The target is HrpV, the negative regulator of hrp expression from Pseudomonas.

Target sequence: MEAASDVYLKRQMLIDNLVSGGCAHQQLCQGVTFGSCEAGTRKGITLQIASMALQSGQLERVLERRFEQALAFDGCYIYLDKQGSLIIWHALPTERQSLDNILSRMLSLANLQALDLLVTR

Starting binder sequence: GEKREKIRSFIRRQKRVVEENKDDPKKFRKEMKKIADEVLDFAEETDDIDVFILYQASFAVLVFFSESGDISKAIKYWERYVKEFERLLDQ

Structure prediction before any mutation:
Amino acid sequence: MEAASDVYLKRQMLIDNLVSGGCAHQQLCQGVTFGSCEAGTRKGITLQIASMALQSGQLERVLERRFEQALAFDGCYIYLDKQGSLIIWHALPTERQSLDNILSRMLSLANLQALDLLVTR
Amino acid sequence: GEKREKIRSFIRRQKRVVEENKDDPKKFRKEMKKIADEVLDFAEETDDIDVFILYQASFAVLVFFSESGDISKAIKYWERYVKEFERLLDQ
Repeated sequence: MEAASDVYLKRQMLIDNLVSGGCAHQQLCQGVTFGSCEAGTRKGITLQIASMALQSGQLERVLERRFEQALAFDGCYIYLDKQGSLIIWHALPTERQSLDNILSRMLSLANLQALDLLVTR
Repeated sequence: GEKREKIRSFIRRQKRVVEENKDDPKKFRKEMKKIADEVLDFAEETDDIDVFILYQASFAVLVFFSESGDISKAIKYWERYVKEFERLLDQ
């Protein structure tokens, strides 16, 4: 089991890299990764669930959750990439202190809160 | 720009489908799928997150709401998503 301090440090390194505008990448578990991307003229954060890690019906459940709880997940956008991975995208905020909340909301939308509980709030 | 105008053109076509077919789930699904396929082709050509996001909104309408027969949920989801997406485009 990875120590809770190691998970915390990896999350802080991800946040630091996102703030600096560099490439950011953190694998949370097999097939589940936070990353950074530039989409046209906007910078964003991705939570990627590889197609091999998706369960049957998971896409529908994530879309339903986004619809039913639209205010809670405002700013999160969902798509499939060319490889069939489920992507949750959020624009990079202007303020660093918003990042931890945004990462937590992305995990919550994907029903991956267990990965967030290893990182103190 | 030319991308933003093409995206807005897709949204206008979706709006027309909603207005013209709200009482015909089969035709609604057919027309939305036609638009979604064109959006996906454009997303693949441009490799652009904005266009993939637009594609997913159209596809979500087809996959989740219109196949269940709940076309009014599909329209509500589409309206919310498009408003949020247009706000994102204006940033």

All structures and binding outcomes here are computational estimates, and none has been measured.

## Design 1: positions 56 and 64

The edits are Q to F at position 56 and F to E at position 64, both in the binder's helix 3. Predicted binding is unchanged, and the starting design remains the running best.

Q56 lies against target strand residues I78 and Y79 and hydrogen bonds to the backbone of L80. Phenylalanine cannot make that bond, but it spreads across the target's L59, L63, I78, Y79 and L80. Meanwhile the binder's I53 reaches target Y79, and its Y81 bonds to the backbone of target I78. At position 64, the ring that rested on the target's E60 and E64 gives way to an acid with no lasting contact, plausibly because like charges repel. Gains and losses may cancel.

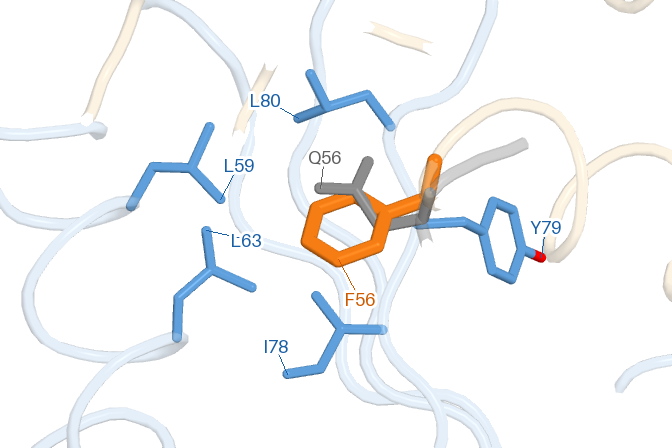
Q to F at position 56, with the old side chain in gray, the new one in orange, and target residues L59, L63, I78, Y79 and L80 in blue. Here and below, any dashes link polar atoms that lie close in one sampled model; the text follows the consensus of the predictions, so the two can differ.

## Design 2: position 52

F to K at position 52, in helix 3, leaves predicted binding about the same, so the edit is not kept.

F52 leans on the target's Y79, while the flexible, charged lysine settles on no partner. Since the ring contact disappears at no evident cost, it probably contributes little.

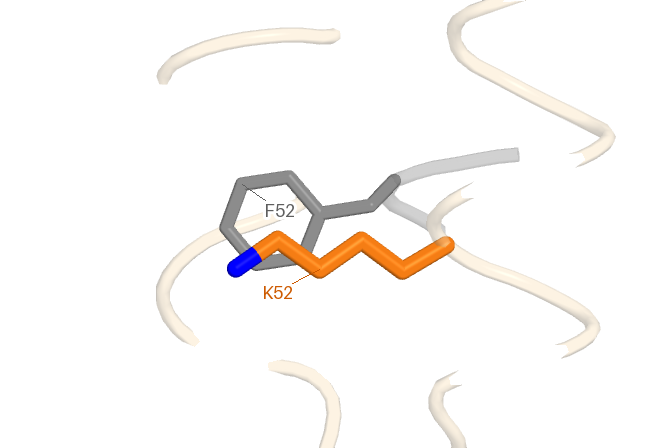
F to K at position 52, with the old binder superimposed on the new pose and no target residue near enough to draw.

## Design 3: positions 80 and 81

Helix 4 receives R to W at position 80 and Y to M at position 81. Predicted binding is again unchanged, and neither edit is carried forward.

R80 hydrogen bonds to the backbone of the target's F67. Tryptophan exchanges that bond for broad contact with R66, F67 and A70 on the target helix. The binder's Y81 only grazes target I78 in this pose, and methionine makes no consistent contact. An aromatic ring evidently fits at position 80, though this pair of edits shows no net benefit.

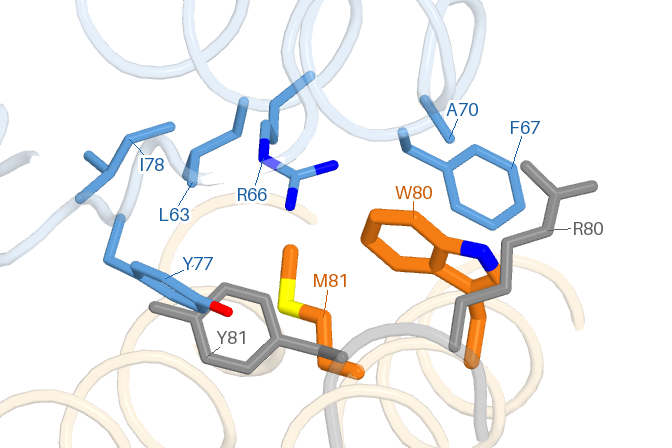
R to W at position 80 and Y to M at position 81, shown with target residues including R66, F67, A70 and I78.

## Design 4: positions 77, 84 and 87

This design combines Y to W at position 77, E to R at position 84 and R to K at position 87, all in helix 4. The combination is expected to hurt binding and is dropped.

The complex cannot be modelled with confidence, so only the old contacts offer clues. The binder's Y77 rests against target F67, its E84 forms a salt bridge with target R66, and its R87 has no regular partner. Arginine at 84 would put a positive charge near another, and tryptophan at 77 might be too bulky, but either explanation is tentative.

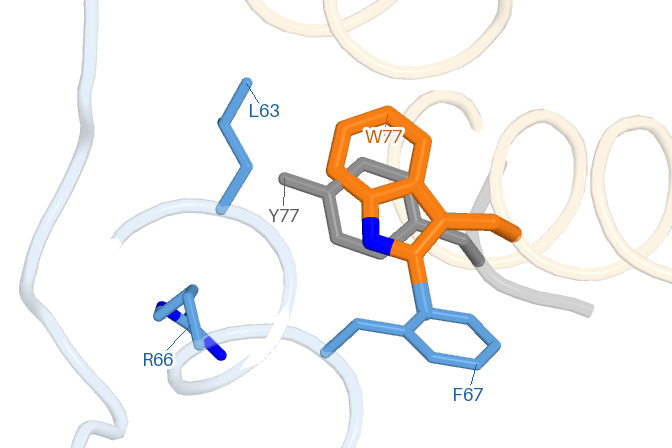
Y to W at position 77, shown with target residues L63, R66 and F67.

## Design 5: position 64

With F to M at position 64, in helix 3, predicted binding holds level. The running best is still the starting design.

The phenylalanine contacts the target's E60 and E64, whereas methionine contacts its L63 and E64. The binder's Q56 also comes against target Y77. One greasy side chain appears to stand in for another, suggesting that this site does not need a ring.

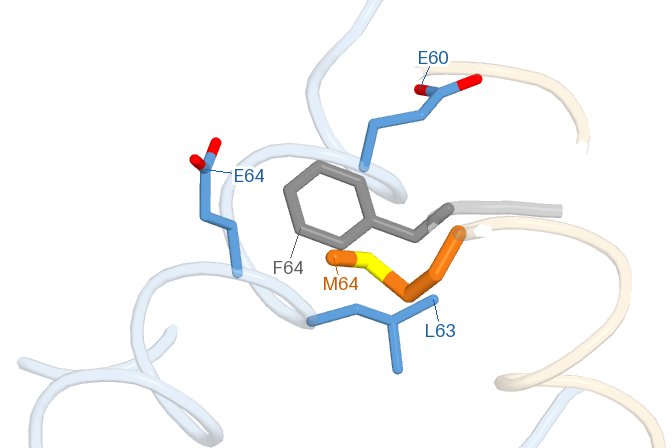
F to M at position 64, shown with target residues E60, L63 and E64.

## Design 6: positions 46, 59 and 80

The edits are T to V at position 46 in helix 2, F to L at position 59 in helix 3, and R to F at position 80 in helix 4. Predicted binding is greatly improved, and this design becomes the running best with all three edits.

Position 46 has no stable target contact before or after. Nor does the binder's F59, but the smaller leucine nestles against the target's L59, Y79 and L80. F80 trades arginine's backbone hydrogen bond for contact with target R66, F67 and A70. Elsewhere, the binder's E44 bonds to the backbone of target K82, D50 lies against target R42, and Q56 meets target Y77.

Better burial of nonpolar surface on two helices is a reasonable explanation, but no single edit can take the credit. Tryptophan at 80 reaches the same residues in design 3 without a predicted gain, so covering that patch may not be enough alone.

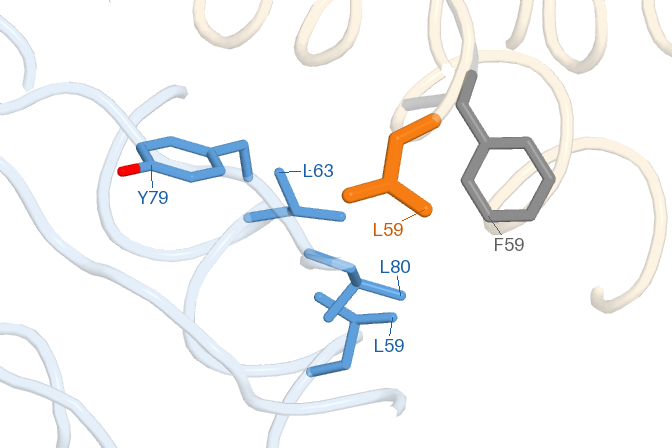
F to L at position 59, shown with target residues L59, L63, Y79 and L80.

## Design 7: position 56

Q to G at position 56, in helix 3, is predicted to improve binding. The edit is kept, making this the running best.

In design 6, Q56 contacts the target's Y77 and I78 and hydrogen bonds to the I78 backbone. Glycine merely brushes I78 and Y79. Around it the interface shifts: the binder's F52 gains contact with target D81 and K82, and I53 with target Y79, while the binder's L40, D41 and E44 lose interactions with K82.

Glycine usually destabilizes a helix, but having no side chain may let helix 3 sit more comfortably against the target strand. Phenylalanine is accommodated here in design 1, alongside another edit, so simple overcrowding is unlikely to be the whole story.

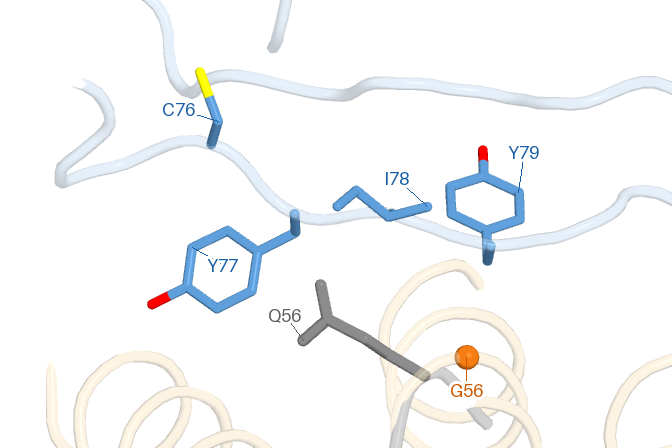
Q to G at position 56, shown with target residues C76, Y77, I78 and Y79.

## Design 8: positions 50 and 88

D to N at position 50, in helix 3, comes with L to Y at position 88, in helix 4. Predicted binding is reduced, and design 7 remains the running best.

D50 lies against the target's R42 and forms a salt bridge with it. Neutral asparagine loses both interactions and only skims target A39 and G40. Y88 preserves leucine's contacts with target R42, Y77 and W89, including a backbone hydrogen bond to R42. The binder's I49 moves from R42 to A39 and its Q91 gains a hydrogen bond to R42, while its E84 loses a backbone bond to target Y77. The missing charge pair is the likeliest cause, although the larger ring at 88 could contribute.

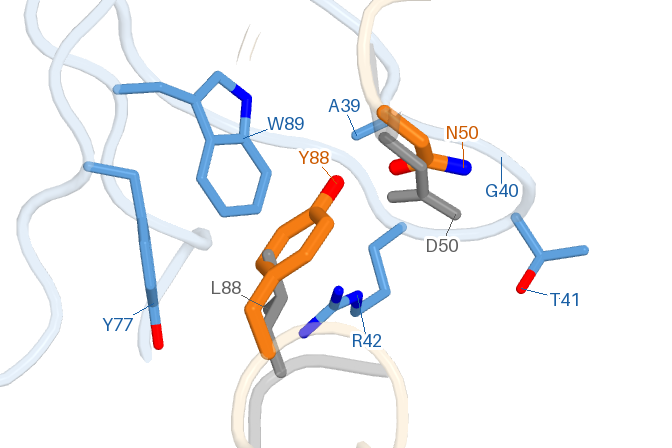
L to Y at position 88 and D to N at position 50, shown with target residues including A39, G40, R42, Y77 and W89.

## Design 9: positions 64 and 87

The edits are F to I at position 64, in helix 3, and R to K at position 87, in helix 4. Together they are expected to help binding, and both pass into a new running best.

In design 7, F64 no longer holds a target contact, whereas isoleucine rests against the target's E64. Lysine at 87 keeps the salt bridge that arginine now makes with target D74. The binder's K73 gains a salt bridge with target E64, and F52 loses touch with target D81. A compact, branched side chain at 64 may leave room for the new charge pair, though the two edits cannot be separated.

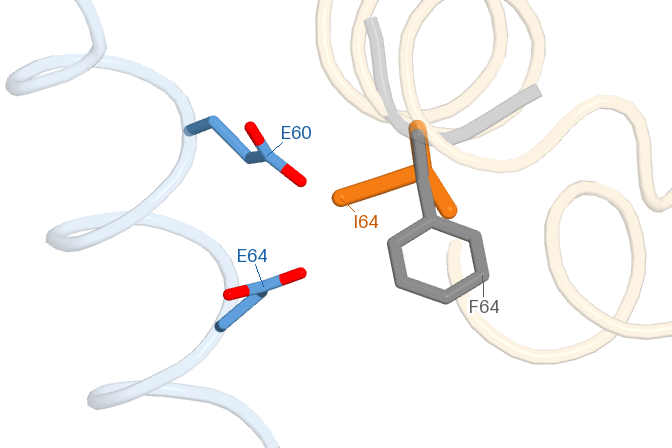
F to I at position 64, shown with target residues E60 and E64.

## Design 10: positions 48, 52 and 76

This design makes D to N at position 48 in a loop, F to R at position 52 in helix 3, and K to R at position 76 in helix 4. Predicted binding is unchanged, and none is retained.

D48 has only a glancing contact with target T41, which asparagine loses. R52 lies against target Y79 as phenylalanine does, something arginine's long chain and flat tip allow. Both residues at 76 just graze target F67. These positions seem peripheral.

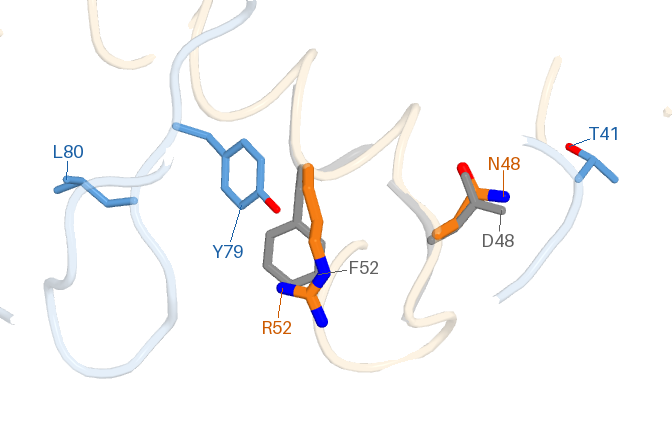
F to R at position 52 and D to N at position 48, shown with target residues T41, Y79 and L80.

## Design 11: position 81

Y to D at position 81, in helix 4, is predicted to impair binding severely. The running best keeps its tyrosine.

Y81 now sits among the target's L63, R66 and I78 and hydrogen bonds to the L63 backbone. Aspartate keeps none of this, and the only new contact is between the binder's I49 and target A39. A short, charged side chain probably leaves a gap and is costly to bury among nonpolar groups. Methionine is tolerated in design 3, but it is hydrophobic, arrives with another edit, and replaces a tyrosine that is hardly engaged in that pose.

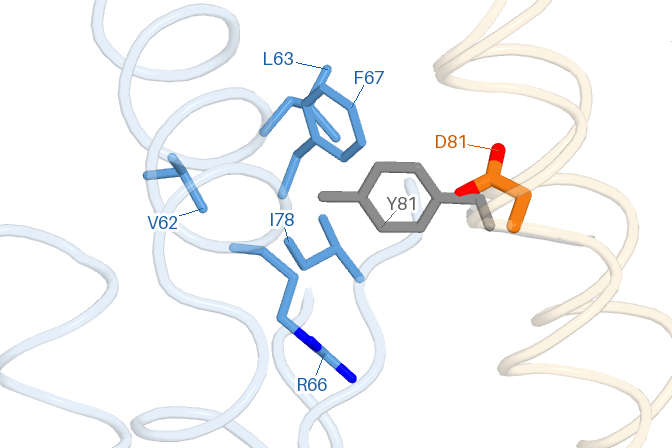
Y to D at position 81, shown with target residues V62, L63, R66, F67 and I78.

## Design 12: positions 80 and 91

F to L at position 80, in helix 4, is paired with Q to N at position 91, at the binder's tail. These edits are expected to hurt binding and are discarded.

F80 spans the target's R66, F67 and A70, but leucine reaches only F67. Next door, the binder's Y81 loses its hydrogen bond and contact with target L63 and shifts toward target F67 and Y77. The binder's A60 also leaves L63, as I64 moves onto it. Either residue at 91 scarcely meets target R42, so the lost ring is the more probable cause, perhaps partly by unseating Y81.

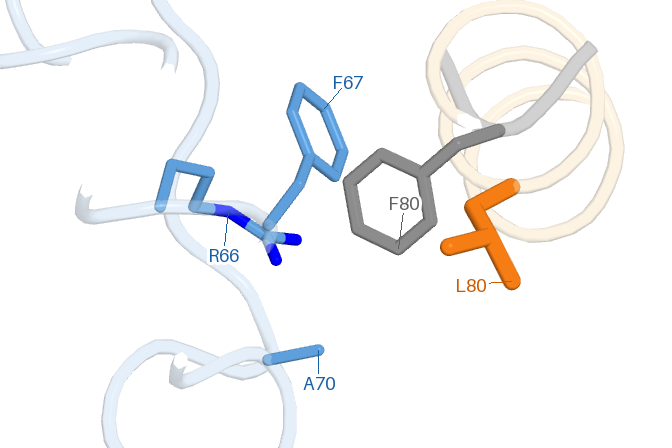
F to L at position 80, shown with target residues R66, F67 and A70.

## Design 13: positions 10 and 52

The edits are F to Y at position 10, in helix 1, and F to Y at position 52, in helix 3. Predicted binding stays about the same, so both are set aside.

Position 10 does not engage the target with either residue. Y52 rests on target Y79 just as F52 does, and its added hydroxyl gains no hydrogen bond. Position 52 again appears permissive.

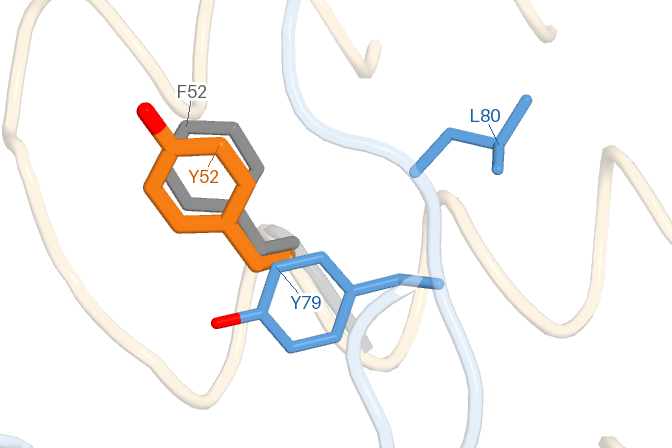
F to Y at position 52, shown with target residues Y79 and L80.

## Design 14: positions 53, 67 and 84

Helix 3 takes I to M at position 53 and E to S at position 67, while helix 4 takes E to A at position 84. Predicted binding is reduced, leaving the running best as it is.

M53 retains isoleucine's contacts with target Y77 and W89 and adds Y79. S67 replaces a like-charge encounter with target E60 by a hydrogen bond. A84 keeps the backbone bond to target Y77 and removes an acid near target D74, but gives up the salt bridge with target R66. Elsewhere, the binder's D47 pairs with target K82 as E44 leaves it, and F52 touches target D81.

Several of these changes look favorable, which casts suspicion on the lost R66 bridge. Design 4 fits that reading, but neither design isolates position 84, and methionine's flexibility could also carry a cost.

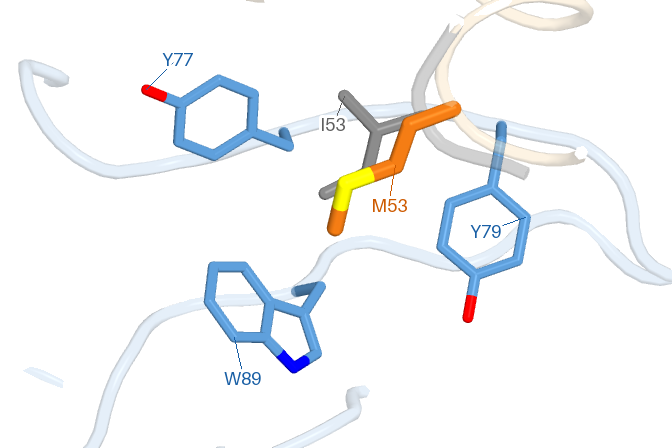
I to M at position 53, shown with target residues Y77, Y79 and W89.

## Design 15: position 85

F to V at position 85, in helix 4, makes no appreciable difference to predicted binding and is not adopted.

F85 sits at the fringe of target Y77, and the smaller valine falls short of it. So light a contact seems dispensable.

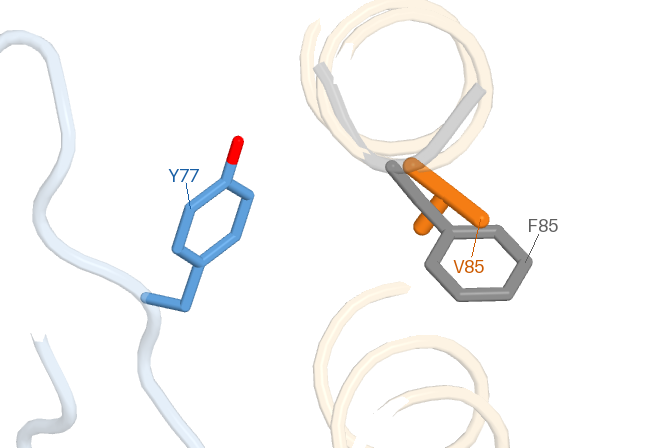
F to V at position 85, shown with target residue Y77.

## Design 16: positions 4 and 5

R to E at position 4 and E to R at position 5 swap neighboring charges in helix 1. Predicted binding is unchanged, and the swap is not kept.

Neither position engages the target before or after, and the net charge is the same, so little effect is to be expected.

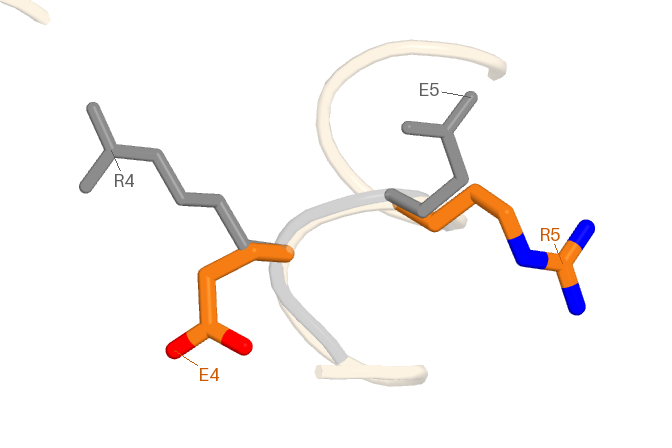
R to E at position 4 and E to R at position 5, with no target residue near enough to draw.

## What the predictions favor

The overall best is design 9, which carries V46, G56, L59, I64, F80 and K87. Its interface is modelled with confidence, and its predicted binding is greatly improved over the start.

Final binder sequence: GEKREKIRSFIRRQKRVVEENKDDPKKFRKEMKKIADEVLDFAEEVDDIDVFILYGASLAVLVIFSESGDISKAIKYWEFYVKEFEKLLDQ

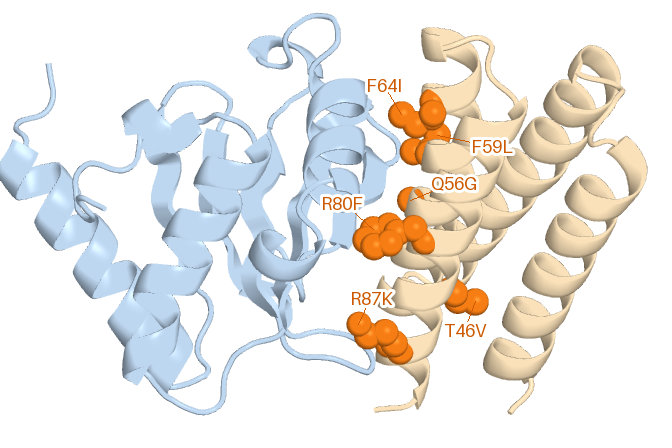
The whole final complex, with the target in pale blue, the binder in pale orange and the side chains that differ from the start as orange spheres.

The predictions favor a largely nonpolar face on binder helices 3 and 4, bordered by complementary charges. On helix 4, the clearest preference is for tyrosine over aspartate at 81, nestled among target L63, R66 and I78. An aromatic ring at 80 appears to suit target R66, F67 and A70, with the binder's Y77 also covering F67. The binder's I49, I53 and L88 supply aliphatic contacts around the target's W89 and neighboring tyrosines.

Along helix 3, the predictions favor glycine over glutamine at 56 and, with less certainty because they arrive with other edits, leucine at 59 and isoleucine at 64. At the border, the binder's acids D50 and E84 pair with target R42 and R66, and its lysines K73 and K87 pair with target E64 and D74.

The changes to avoid are a short, charged residue at 81 and, probably, a smaller side chain at 80 or loss of the acids at 50 and 84. Positions 52 and 85, and the tested sites in helix 1, accept the substitutions tried with little predicted effect.